Student: How does this starting nanobody sit on its target, an Hpt domain-containing protein from Pseudomonadota?

Nanobody: QVQLVETGGGLVQPGGSLRLSCTASGFTIRLALMNWVRQAPGKGLEWLSGIIVLLGLTYYADSVKGRFTISRDNAKNTLYLQMNSLQPDDTAVYFCAKSKSLNAKSRTAYEAYDYWGQGTQVTVSS

Target: MSSQHISQAQFEELRDLLEDDFIDLINTYMSDSEQRLEEMQVAFDNDDNRMGFEASHSLKGASSNLGATHLTEMCYQLQEICRGGQIHKHQQLIHEIKAESQAVNNDIKQLINSQ

Tutor: All structures and outcomes here are computed, not measured. Numbering runs sequentially along each chain, without an antibody scheme.

The binder lays leucines against the target's helices. In CDR1, Leu31 meets target Leu17 and Leu18. In CDR2, Leu54 and Leu55 cover a hydrophobic patch around target Leu25, while Leu57 reaches target Asp32. In CDR3, Leu102 and Asn103 sit by target Asp21 and Asp24. This design is our initial template, the running best on which mutations are made.

Student: The first candidate changes isoleucine 52 to serine, leucine 57 to asparagine and serine 101 to asparagine. Ile52 grazes target Leu25 and Thr28, Leu57 meets target Asp32, and Ser101 grazes target Asp21. Does this strengthen binding?

Tutor: No, predicted binding gets much weaker, and no reliable arrangement emerges. Losing hydrophobic surface may contribute, but the mutations can't be separated.

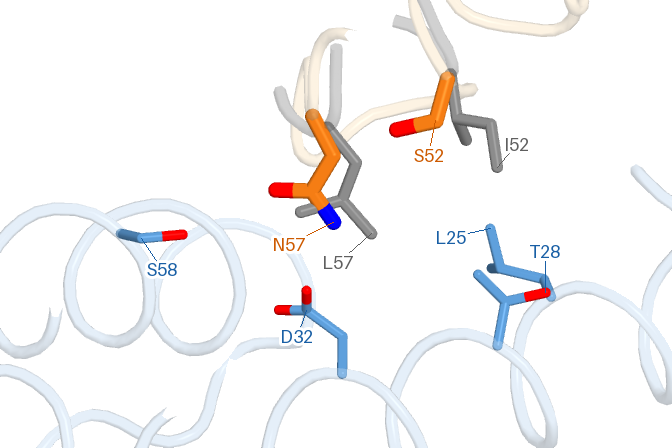
Leucine 57 to asparagine and isoleucine 52 to serine, overlaid on the template's pose, with old side chains gray, new ones orange and target Leu25, Thr28 and Asp32 blue. Here and below, any dashes link polar atoms that lie close in one sampled model; only those that persist from model to model count as bonds in the text.

Student: Are leucine 31 to glutamine, leucine 102 to tryptophan and asparagine 103 to leucine beneficial together? Leu31 touches target Leu17 and Leu18, Leu102 target Asp21 and Leu25, and Asn103 target Asp24.

Tutor: No, they are predicted to be highly detrimental, leaving the binder's placement uncertain. Glutamine may suit the target leucines poorly, and tryptophan may be too bulky.

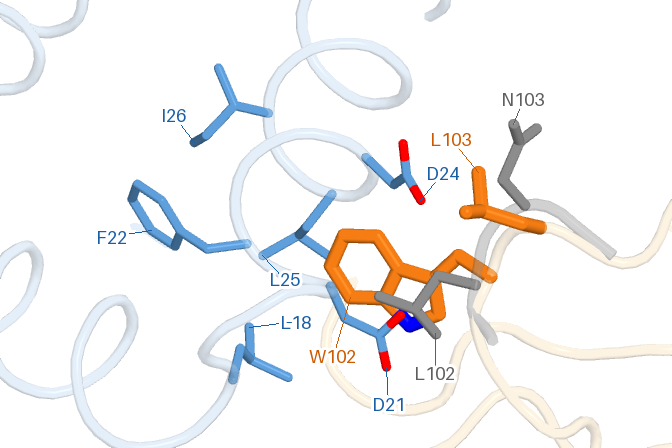
Leucine 102 to tryptophan and asparagine 103 to leucine, overlaid on the template's pose near target Asp21, Asp24 and Leu25.

Student: Ser101 only brushes target Asp21. Is binding up, down or flat after serine 101 to arginine?

Tutor: Up, in the prediction. Arg101 forms salt bridges with target Asp21 and Asp24, and binder Asn103 gains a hydrogen bond to the latter. A long, positive side chain likely reaches acids that serine can't. This becomes the template.

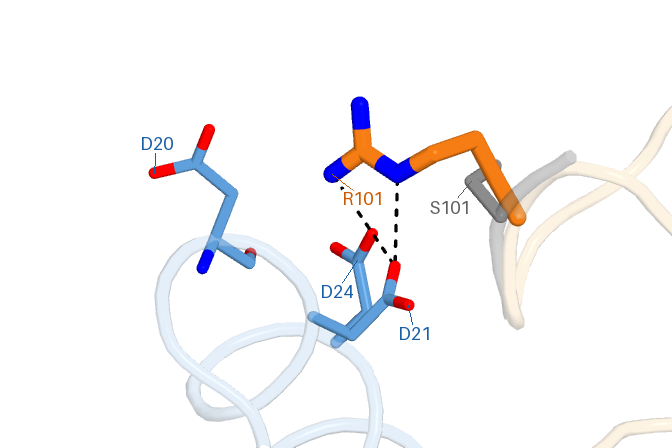
Serine 101 to arginine, beside target Asp20, Asp21 and Asp24.

Student: How does affinity change with arginine 101 to asparagine, replacing the residue that bridges those aspartates?

Tutor: Predicted affinity falls. Asn101 merely skims target Asp21, and the salt bridges and binder Asn103's hydrogen bond disappear. That suggests charge and reach matter beyond polarity alone. Arg101 stays.

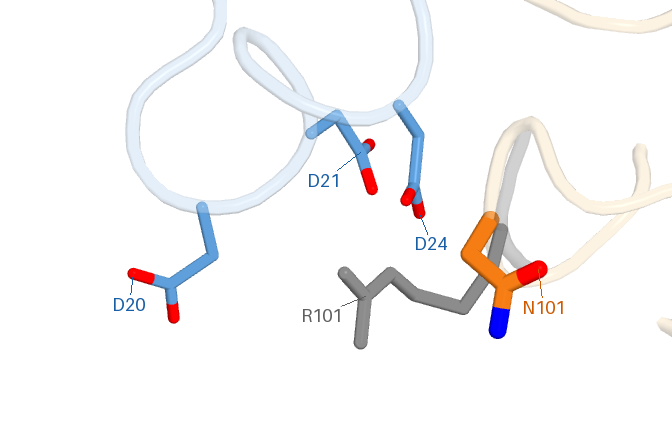
Arginine 101 to asparagine, beside target Asp20, Asp21 and Asp24.

Student: Take leucine 31 to serine, leucine 55 to aspartate and leucine 57 to tyrosine. Leu31 covers target Leu17 and Leu18, Leu55 target Leu25, Tyr29 and Ala62, and Leu57 target Asp32. Does this undermine the template?

Tutor: Yes, it severely undermines predicted binding, with no dependable pose. Burying aspartate in a hydrophobic patch is one plausible cost.

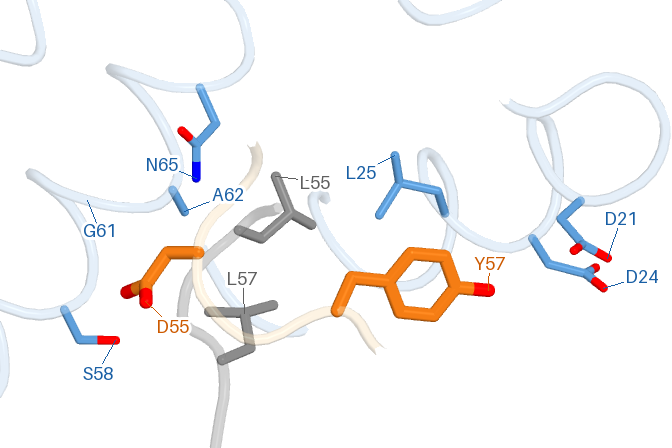
Leucine 55 to aspartate and leucine 57 to tyrosine, with target Leu25, Ala62 and Asn65.

Student: Arg30 grazes target Leu14 and Leu17, while Leu54 contacts target Leu14 and Leu25 and makes a backbone hydrogen bond to target Asn65. Do arginine 30 to tyrosine, leucine 54 to isoleucine and, beside target Asp32, leucine 57 to lysine reduce the hold?

Tutor: Yes, the predicted hold is greatly reduced. Lysine near an aspartate sounds attractive, but without a trustworthy pose, contacts can't explain the loss.

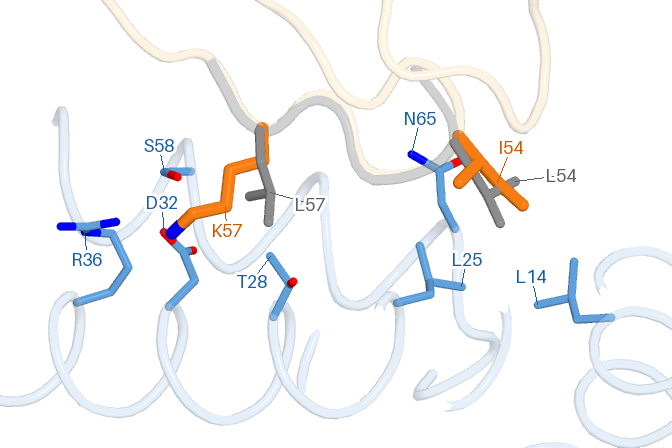
Leucine 54 to isoleucine and leucine 57 to lysine, overlaid on the template's pose near target Leu14, Leu25 and Asp32.

Student: Those same leucines flank Gly56, which has no steady contact. Do leucine 54 to valine, glycine 56 to aspartate and leucine 57 to methionine strengthen binding?

Tutor: Yes, predicted binding strengthens, and all three enter the template. Met57 spreads across target Thr28, Tyr29, Asp32 and Ala62, perhaps because its flexible chain follows the surface. Val54 keeps only target Leu25, and Asp56 brushes target Asn65. Binder Leu55 trades target Ala62 for Asn65, while Leu102 gains a backbone hydrogen bond to target Thr28. This candidate alone can't assign the credit.

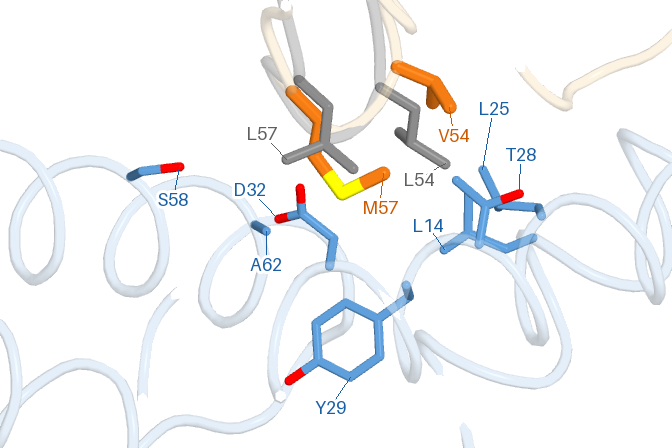
Leucine 57 to methionine and leucine 54 to valine, with target Leu25, Thr28, Tyr29, Asp32 and Ala62.

Student: Asn103 now only skims target Asp24 and Thr28. Is asparagine 103 to serine beneficial?

Tutor: No, it is predicted to be inconsequential. Ser103 grazes target Thr28, so little seems gained or lost. The template stands.

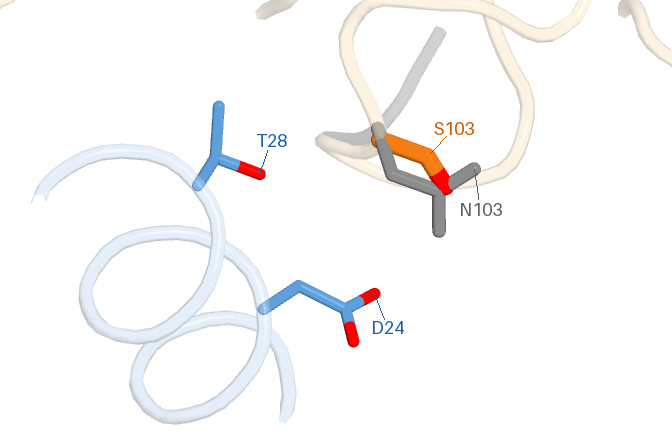
Asparagine 103 to serine, near target Asp24 and Thr28.

Student: Tyr59 rests on target Asp32, and Arg101 pairs with target Asp24. Leu102 contacts target Asp21, Asp24 and Leu25, besides its bond to Thr28. Up, down or flat after tyrosine 59 to valine, arginine 101 to serine and leucine 102 to lysine?

Tutor: Far down, as modelled, with no convincing placement. Removing both a salt bridge and hydrophobic packing probably costs more than lysine can recover.

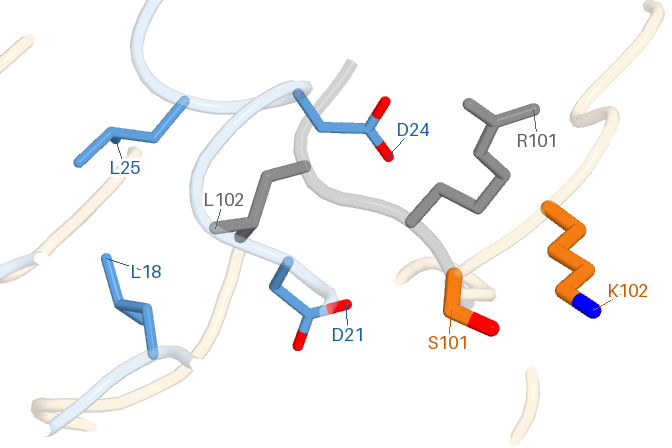
Leucine 102 to lysine and arginine 101 to serine, overlaid on the template's pose near target Asp21, Asp24 and Leu25.

Student: Describe the effect of arginine 30 to lysine, valine 54 to isoleucine and leucine 102 to threonine. Arg30 brushes target Leu17, and the other two share target Leu25.

Tutor: Predicted affinity falls steeply, and the pose is unresolved. Threonine may be too short to replace Leu102, though either conservative mutation could also contribute.

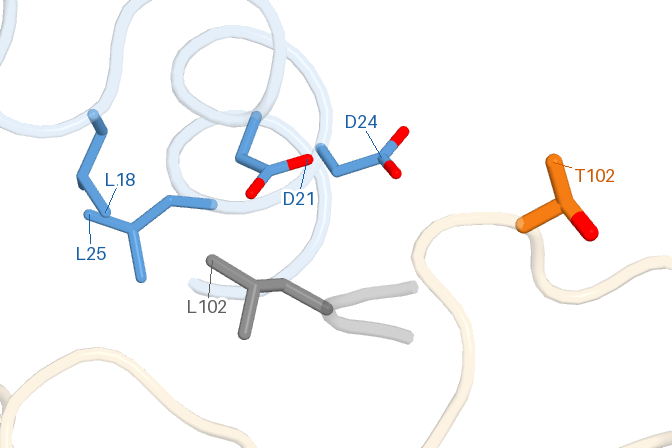
Leucine 102 to threonine, overlaid on the template's pose near target Asp21, Asp24 and Leu25.

Student: Leu55 nestles among target Leu25, Tyr29, Asn65 and Leu66. Does leucine 55 to threonine undermine the template?

Tutor: Yes, predicted binding suffers greatly. Thr55 keeps target Leu25 and Asn65 and adds a backbone hydrogen bond with Ala62, but loses Tyr29 and Leu66. Binder Val54 shifts from target Leu25 to Leu14, and Met57 loses target Thr28. Leucine's hydrophobic reach seems worth more than the new bond.

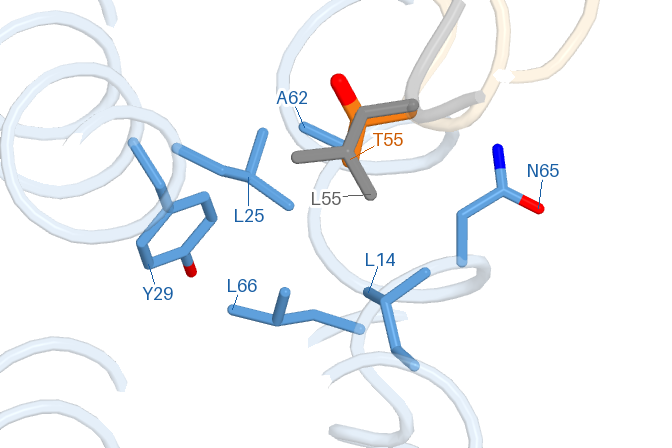
Leucine 55 to threonine, among target Leu25, Tyr29, Ala62, Asn65 and Leu66.

Student: Is the hold reduced by leucine 55 to phenylalanine in that patch, with arginine 30 to valine by target Leu17 and tyrosine 59 to serine by target Asp32?

Tutor: Yes, the modelled hold drops sharply, with no clear docking position. Phenylalanine may fit poorly despite being hydrophobic, but the accompanying mutations cloud that reading.

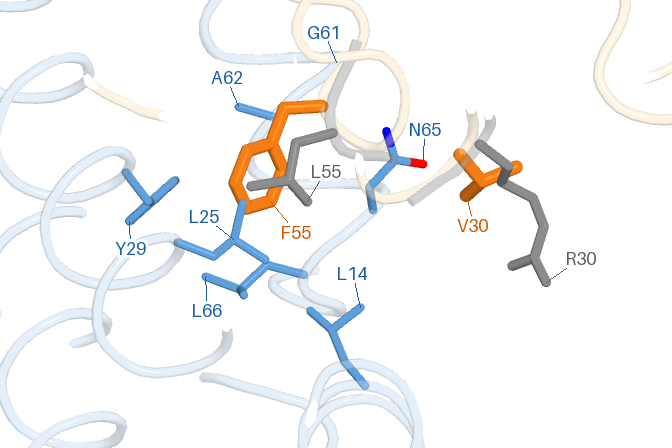
Leucine 55 to phenylalanine and arginine 30 to valine, with target Leu14, Leu25, Tyr29 and Leu66.

Student: Thr108 makes no lasting target contact. Does threonine 108 to glycine strengthen binding?

Tutor: No, predicted binding stays roughly where it was. Binder Leu102 picks up target Leu18, but Gly108 makes no steady contact either, which probably explains the indifference. The template keeps threonine.

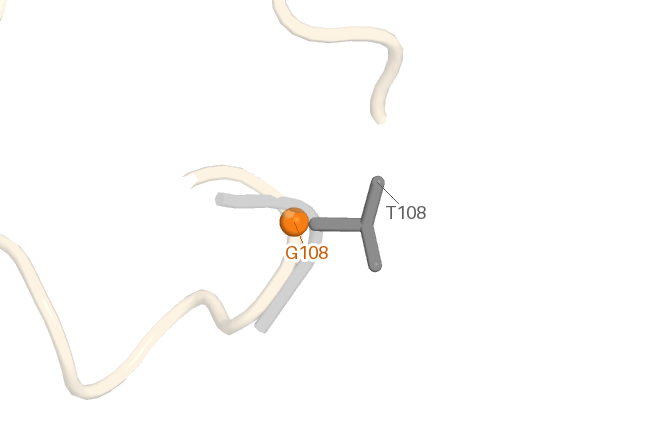
Threonine 108 to glycine, with no target residue close enough to draw.

Student: Val54, Leu55 and Leu102 all press on target Leu25. Are valine 54 to asparagine, leucine 55 to tryptophan and leucine 102 to tryptophan beneficial?

Tutor: No, they are computed to be very detrimental, and no credible pose remains. Two large rings may crowd the patch, while asparagine makes its covering more polar.

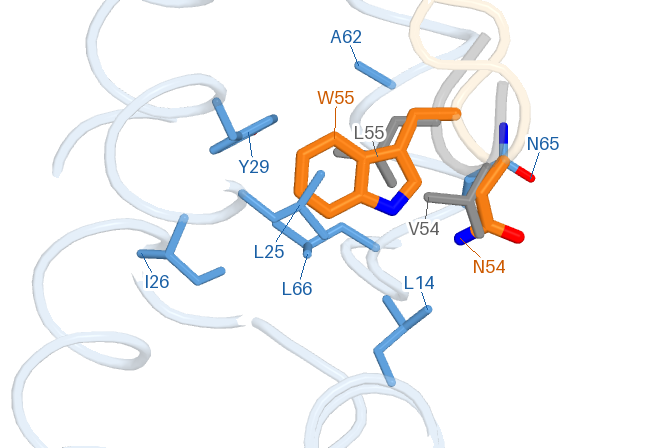
Leucine 55 to tryptophan and valine 54 to asparagine, overlaid on the template's pose near target Leu25, Tyr29 and Leu66.

Student: Met57 spans target Thr28, Tyr29, Asp32 and Ala62. Up, down or flat after methionine 57 to valine?

Tutor: Down, by prediction. Val57 retains only target Asp32. Binder Leu102 loses its bond to target Thr28, and gains elsewhere, including Arg101's renewed salt bridge to target Asp21, don't compensate. This isolated mutation suggests methionine's length matters.

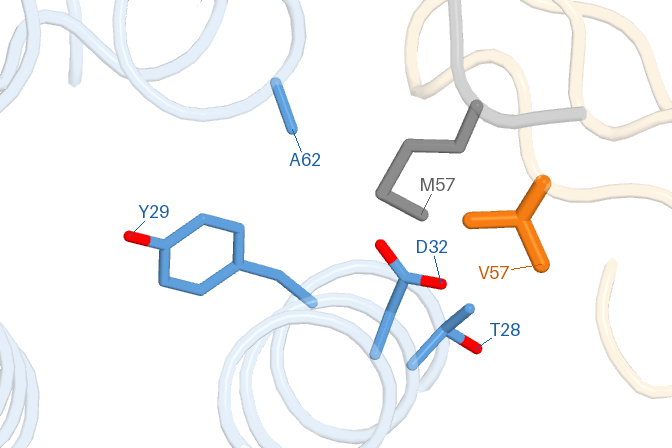
Methionine 57 to valine, beside target Thr28, Tyr29, Asp32 and Ala62.

Student: What happens to affinity with asparagine 103 to threonine, at that light contact with target Asp24 and Thr28?

Tutor: Predicted affinity holds steady. Thr103 brushes the same pair, so this position appears tolerant of small polar residues. Asn103 stays.

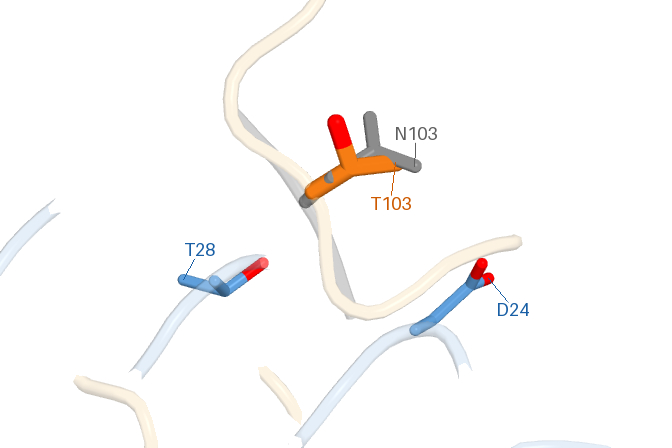
Asparagine 103 to threonine, near target Asp24 and Thr28.

Student: Do leucine 33 to phenylalanine in CDR1, with alanine 104 to proline and arginine 107 to valine in CDR3, undermine the template? None of the old residues touches the target consistently.

Tutor: No, they build on its predicted binding, and all are carried forward. Pro104 settles against target Thr28, which binder Met57 releases. Proline may also stiffen the loop. Phe33 and Val107 make no steady contact, though indirect contributions remain possible.

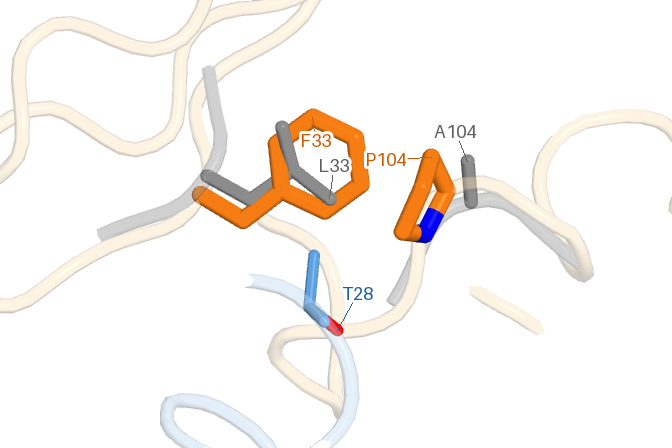
Alanine 104 to proline and leucine 33 to phenylalanine, with target Thr28.

Student: Leu31 still covers target Leu17 and Leu18, Met57 meets target Tyr29, Asp32 and Ala62, and Thr108 lacks steady contacts. Do leucine 31 to glycine, methionine 57 to leucine and threonine 108 to proline reduce the hold?

Tutor: Yes, the predicted hold is much reduced. Gly31 only skims target Leu18, and Leu57 misses target Tyr29. Binder Ile52 loses target Thr28, and Leu55 loses target Asn65 and Leu66. Packing seems to loosen across both CDR1 and CDR2.

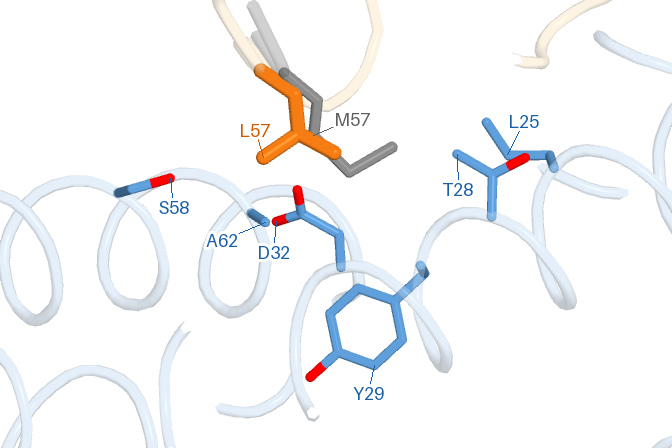
Methionine 57 to leucine, near target Tyr29, Asp32 and Ala62.

Student: Which design comes out best overall?

Tutor: The template carrying Phe33, Val54, Asp56, Met57, Arg101, Pro104 and Val107. Its interface is confidently modelled, and its predicted binding is far better than the starting design's.

Its sequence is: QVQLVETGGGLVQPGGSLRLSCTASGFTIRLAFMNWVRQAPGKGLEWLSGIIVVLDMTYYADSVKGRFTISRDNAKNTLYLQMNSLQPDDTAVYFCAKSKRLNPKSVTAYEAYDYWGQGTQVTVSS

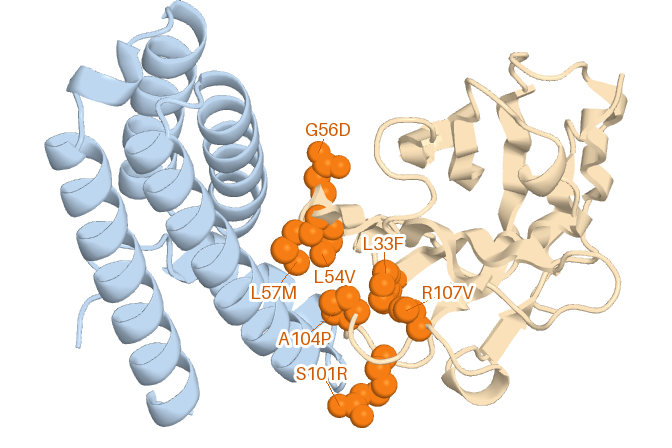
The final complex, with the target pale blue, the binder pale orange and side chains that differ from the start as orange spheres.

Student: What does this target want from a binder?

Tutor: The predictions favor moderately sized aliphatic side chains over its hydrophobic patch: Leu31 on target Leu17 and Leu18, and Val54, Leu55 and Leu102 around target Leu25. Single mutations give the clearest support to leucine at 55, long, flexible methionine at 57 reaching target Tyr29 and Ala62, and positive arginine at 101 facing target Asp24. Around these, binder Ile52 and Pro104 rest on target Thr28, and Tyr59 hydrogen-bonds to target Asp32. Binder positions 103 and 108 tolerate the small replacements tried singly.

The predictions disfavor shortening binder residues 55, 57 or 101. They also argue against aromatic bulk or charge at 55 and 102, and against giving up Leu31, though those warnings rest on combined mutations.